The target is a cupin from Alphaproteobacteria.

Target sequence: MVLSFITSTPALADNQAGSDYARVVPVTKTEQTVTGQQIVYPAGNPNITSVVVTLQPGEETGRHLHSVPTFGYILDGELAISYEGSPEKTFKAGDGFVEALHTWHNGRAVGEKPVRILAVFIGSDAAPAVTRP

Starting nanobody (VHH), numbered sequentially along the chain: QVQLQESGGGLVQPGGSLRLSCAASGSIEETLRNGWYRQDPGKGRELVALIKSDGSTKYAGSVKGRFTISRDNAKNTVYLEMSSLKPEDTAVYYCNALFLEFKVIKVEFWGQGTQVTVSS

Folding the sequences together gives this model.
Amino acid sequence: MVLSFITSTPALADNQAGSDYARVVPVTKTEQTVTGQQIVYPAGNPNITSVVVTLQPGEETGRHLHSVPTFGYILDGELAISYEGSPEKTFKAGDGFVEALHTWHNGRAVGEKPVRILAVFIGSDAAPAVTRP
Amino acid sequence: QVQLQESGGGLVQPGGSLRLSCAASGSIEETLRNGWYRQDPGKGRELVALIKSDGSTKYAGSVKGRFTISRDNAKNTVYLEMSSLKPEDTAVYYCNALFLEFKVIKVEFWGQGTQVTVSS
């Protein structure tokens, strides 16, 4: 009889830090957005906002743009982003990126699974995080 | 979806007056500020006037004393009263709004624009 009263669990929860793990895994190092623009931090008092966005299959962000650097990280699923003036890009779980600046774009879940995205707006009191048409 | 609709533009003689209106429709969680911008052909949009949620206002130097921004919260409508109009006030005027969505995201919306022409 297994006495797993702990439902013990996931390797991550029970993993003792040892020599066989990657303590630091690089995700993003860039001076440019995914569409090749130089990243420029906004003037004004800092105002960082972060959210987790979930798109079910068939849902879309809608057409929008950012005037501040926006870091995206895919928590689950796969995201496709169409850009005005640039080729579409896709991102899957574990990918991080800095979104296009001043560029109309629209995101959607790829396939039949939801996508979950951590979005971090590196903003200020002087600028919106999102502009819609 | 939130939409902004301007009205009140037109042709007016120098020294005349116009009132622009900007009605917001759709589900609005919280208004942070409203503004009016204007644009000459081939140029970027310039700020004309802002009104924050606390009622404080800011004006471009070129319109101070001649233009007044106000907001009717019950109608979700922002106004620009323009007096002593000059030929250099000729432009497309755009209303702008900054709303809060999902409690934390600052989201900007623009109207379609309304032409103001001051003809000597």

Nothing here is measured, and all structures and effects on binding are computed predictions.

## Step 1: Leu98Ala

Leu98Ala, in the binder's CDR3 loop, ranks worse than the starting sequence, which remains the working design. Leucine rests against target Pro128, whereas alanine makes no steady target contact. Binder Lys106 gains a contact with that proline, but this apparently does not make up for the loss.

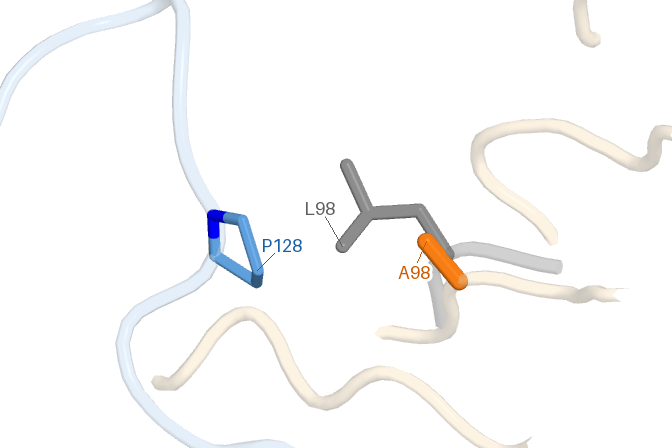
Leu98Ala beside target Pro128, with the old side chain in gray, the new one in orange and the target in blue. Each close-up shows one of several predicted models, with close polar atoms joined by dashes; the text counts only contacts that most of the models share.

## Step 2: Glu101Tyr

With Glu101Tyr, also in CDR3, computed binding goes down. The glutamate forms a salt bridge with target Arg132. Tyrosine has no negative charge and finds no lasting contact of its own, so the missing ion pair is the likely cost.

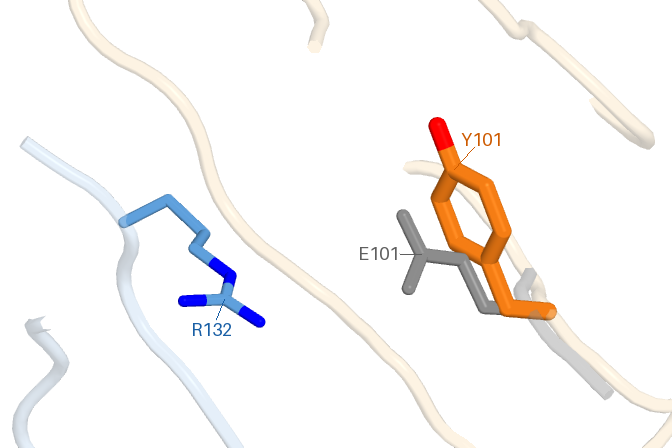
Glu101Tyr with target Arg132.

## Step 3: Lys106Tyr

The CDR3 replacement Lys106Tyr is disfavored by the calculation. The lysine's backbone hydrogen-bonds to the backbone of target Ala129 and Val130, while tyrosine only grazes these residues and Pro128. Although those bonds involve no side-chain atoms, a bulky ring may shift the loop enough to disrupt them.

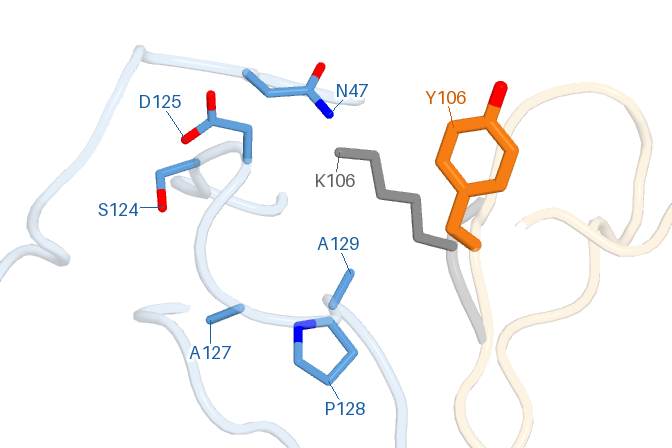
Lys106Tyr with target Asn47, Ser124, Asp125, Ala127, Pro128 and Ala129.

## Step 4: Lys106Arg

Lys106Arg ranks about the same, and the working design keeps lysine. Arginine preserves the backbone pairing with target Ala129 and Val130, lies against Asp125, and hydrogen-bonds to the backbone of Ser124, Asp125 and Ala127. A long, positive hydrogen-bond donor seems to suit this target loop, though the added contacts bring no clear predicted gain.

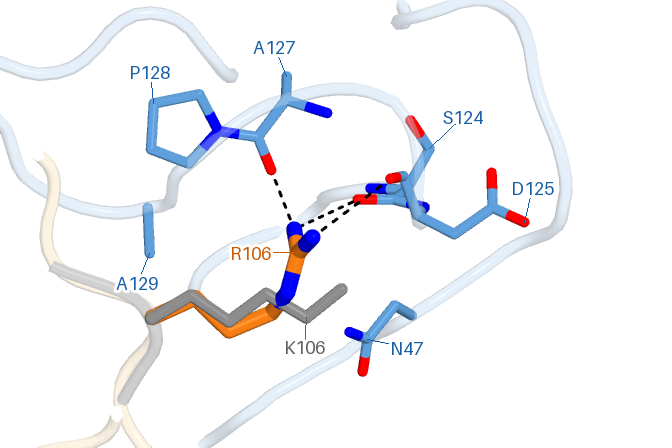
Lys106Arg with target Asn47, Ser124, Asp125, Ala127, Pro128 and Ala129.

## Step 5: Glu108His

Glu108His, in CDR3, sends computed binding sharply down. Histidine still touches target Pro128 and Thr131 and keeps the backbone hydrogen bonds to Val130 and Arg132, but it loses the glutamate's hydrogen bond to Thr131. That bond, or the negative charge itself, appears to matter greatly.

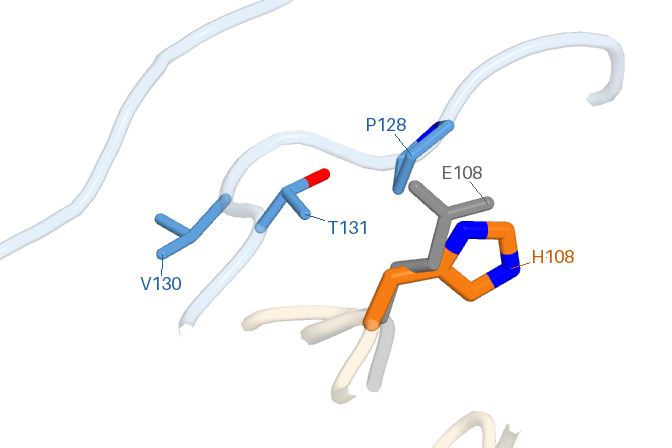
Glu108His with target Pro128, Val130 and Thr131.

## Step 6: Phe109Tyr

Phe109Tyr, at the end of CDR3, is favored by the calculation and enters the working design. Both rings lie against target Arg132, and aromatic rings are common partners for arginine. The added hydroxyl makes no identified hydrogen bond to the target, so the contacts leave the gain unexplained.

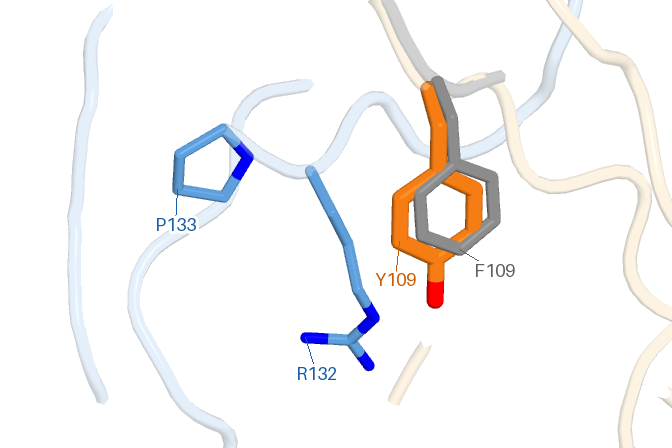
Phe109Tyr with target Arg132 and Pro133.

## Step 7: Val107Arg

Val107Arg, in CDR3, ranks far worse than the working design, which now carries Tyr109. Valine nestles against target Val130 and Arg132. The variant cannot be placed reliably on the target, so its contacts are unknown. A long, positive side chain would plausibly crowd this site and repel Arg132.

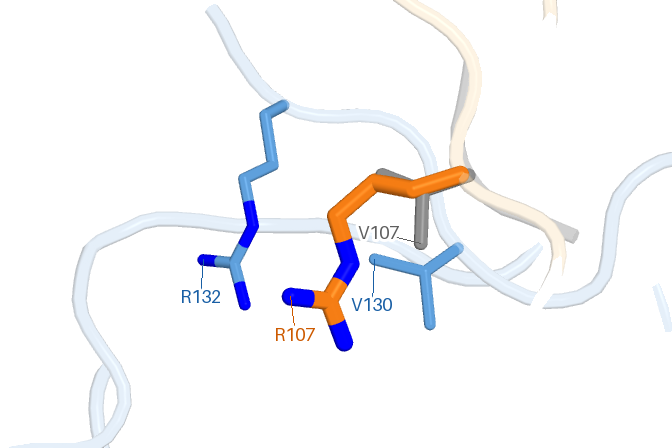
Val107Arg laid onto the earlier design's pose, with target Val130 and Arg132.

## Step 8: Val104Pro

The CDR3 replacement Val104Pro is strongly disfavored. Valine touches Thr49 on a target strand, and proline reaches Val51 as well. Elsewhere, however, binder Lys106 loses a hydrogen bond that it makes to the backbone of target Ser124 in the working design. Proline restricts the backbone and lacks an amide hydrogen, so it may distort the binding loop.

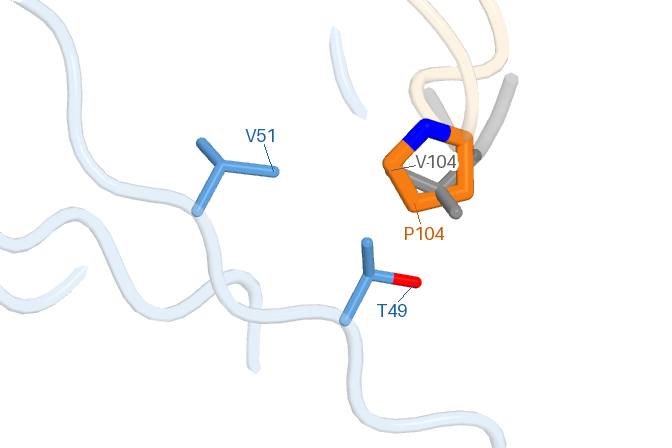
Val104Pro with target Thr49 and Val51.

## Step 9: Leu98Tyr

With Leu98Tyr, computed binding goes up, and Tyr98 joins Tyr109 in the working design. Like leucine, tyrosine contacts target Pro128, and its aromatic face may suit the proline ring better. Binder Lys106 also gains a contact with Pro128 and a hydrogen bond to the backbone of target Asp125, so part of the benefit could be indirect.

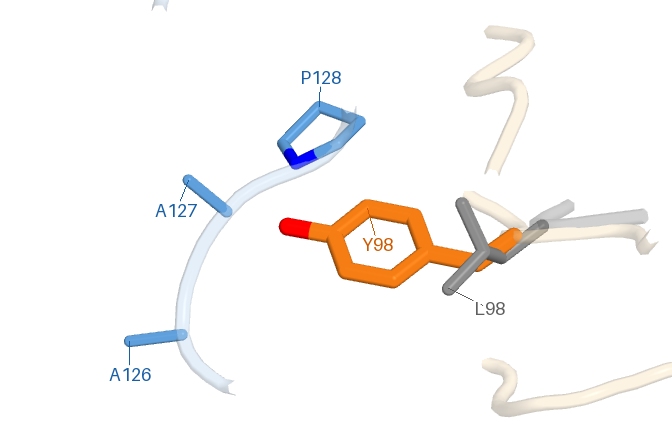
Leu98Tyr with target Ala126, Ala127 and Pro128.

## Step 10: Tyr98Gly

Tyr98Gly ranks worse, so tyrosine stays. Glycine has no side chain to reach target Pro128, and binder Lys106 loses its contact with that proline too. Together with the alanine result, this suggests that position 98 needs enough bulk to cover the proline.

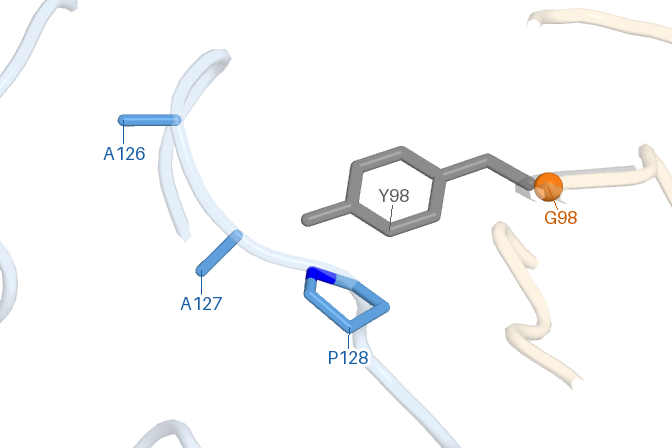
Tyr98Gly with target Ala126, Ala127 and Pro128.

## Step 11: Glu108Thr

Glu108Thr is heavily disfavored by the calculation. As with histidine, the contacts with target Pro128 and Thr131 and the backbone pairing with Val130 and Arg132 survive, while the hydrogen bond to Thr131 disappears. Polarity alone seems insufficient, and the site probably needs the reach and charge of glutamate.

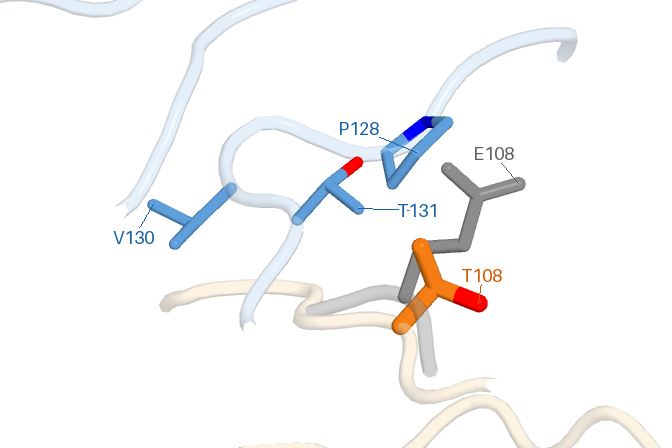
Glu108Thr with target Pro128, Val130 and Thr131.

## Step 12: Glu101Ile

After Glu101Ile, computed binding goes down steeply. Isoleucine cannot form the salt bridge with target Arg132 and has no persistent target contact. Binder Val107 also loses touch with Arg132, which suggests that the glutamate may help hold the arginine against the rest of CDR3.

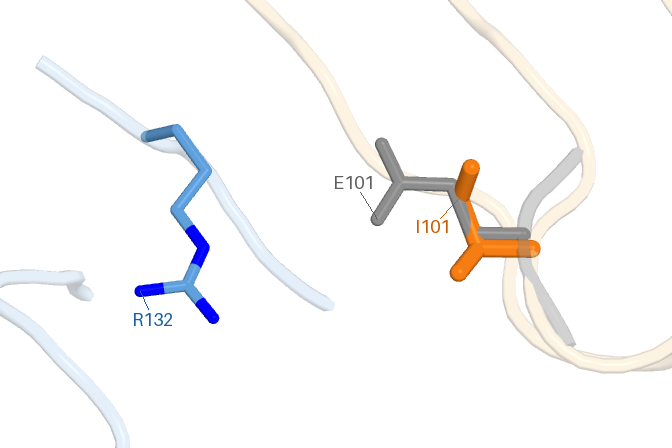
Glu101Ile with target Arg132.

## Step 13: Lys106Gln

Lys106Gln ranks worse than the working design. Glutamine retains the contact with target Pro128 and the backbone pairing with Ala129 and Val130, but it hydrogen-bonds to the backbone of Ala127 instead of Asp125. Since arginine is tolerated and tyrosine is not, a long, flexible, positive side chain seems to be preferred.

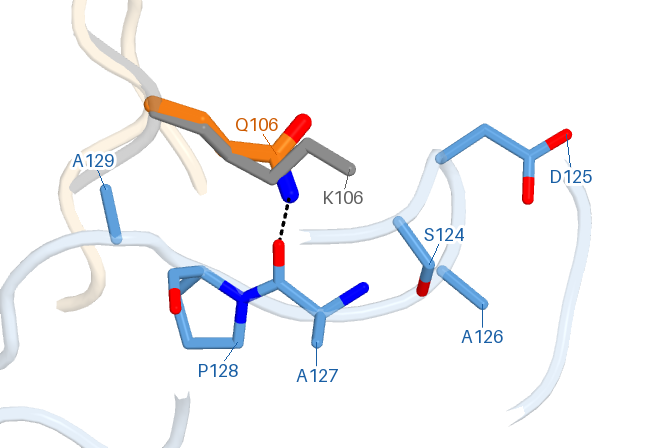
Lys106Gln with the target stretch from Ser124 to Ala129.

## Step 14: Val104Ile

Val104Ile leaves computed binding essentially unchanged, and valine is retained. Isoleucine keeps the contact with target Thr49 and adds one with Val51. Proline touches the same residues yet fares far worse, which supports the idea that its penalty comes from the backbone.

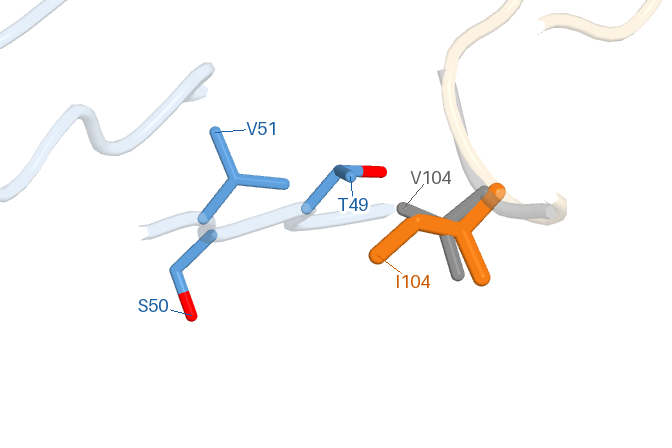
Val104Ile with target Thr49, Ser50 and Val51.

## Step 15: Tyr109Trp

Tyr109Trp is disfavored by the calculation. Tryptophan sits against target Arg132 just as tyrosine and phenylalanine do, so the contacts do not account for the order among them. The larger ring may simply fit less well.

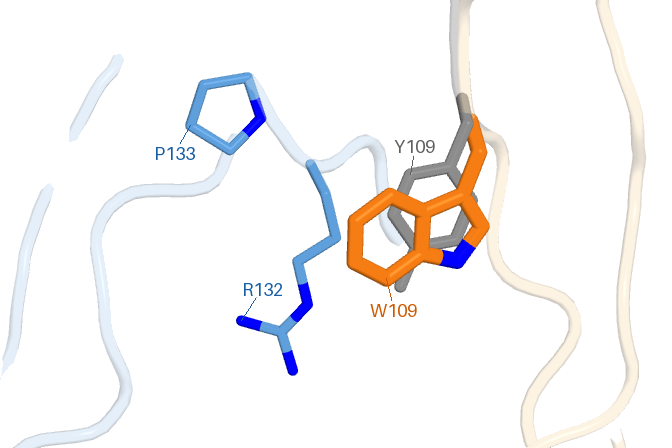
Tyr109Trp with target Arg132 and Pro133.

## Step 16: Glu101Tyr

Glu101Tyr, now made alongside Tyr98 and Tyr109, ranks far worse. Once again the salt bridge with target Arg132 is lost and tyrosine makes no stable contact in return. The drop is larger than in step 2, a difference that these contacts do not explain.

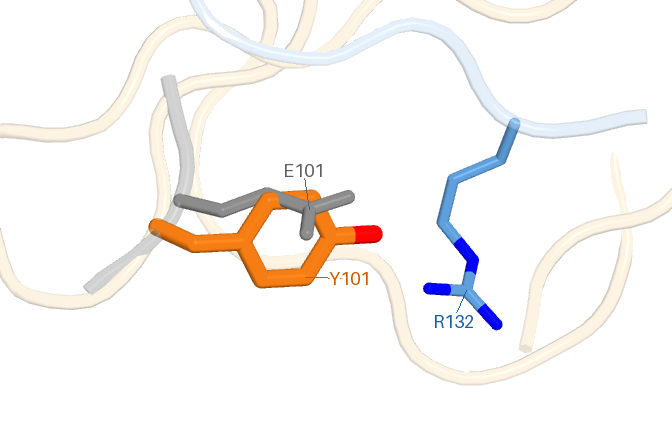
Glu101Tyr with target Arg132.

## Final design and target preferences

The best design overall is the working design from step 9, which carries Leu98Tyr and Phe109Tyr. It ranks better than the start, and its interface is predicted with confidence.

Final sequence: QVQLQESGGGLVQPGGSLRLSCAASGSIEETLRNGWYRQDPGKGRELVALIKSDGSTKYAGSVKGRFTISRDNAKNTVYLEMSSLKPEDTAVYYCNAYFLEFKVIKVEYWGQGTQVTVSS

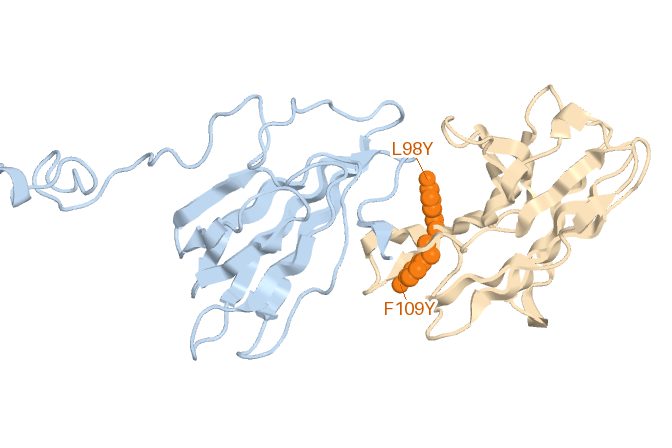
The whole final complex, with the target in pale blue, the binder in pale orange and the side chains from Leu98Tyr and Phe109Tyr as orange spheres.

The modelled interface is carried by CDR3, where binder residues 106 and 108 pair backbone to backbone with target Ala129, Val130 and Arg132. Around this pairing, the predictions favor glutamate at binder position 101 for the salt bridge with target Arg132, and glutamate at 108 for the hydrogen bond to target Thr131. At 106 they favor lysine or arginine, either of which can reach the target backbone at Asp125.

Among the residues tried, tyrosine ranks best at binder position 98, against target Pro128, and at 109, against target Arg132. Valine suits 107, beside target Val130 and Arg132, and either valine or isoleucine suits 104, beside target Thr49. Binder Ile105 contacts the hydrophobic target residues Val51, Phe121 and Val130, although no replacement tests its importance.

The predictions argue against giving up either glutamate, shrinking residue 98, or placing proline at 104, tyrosine or glutamine at 106, arginine at 107 or tryptophan at 109. They favor keeping the loop's backbone pairing and charged side chains intact while refining the aromatic contacts on either side.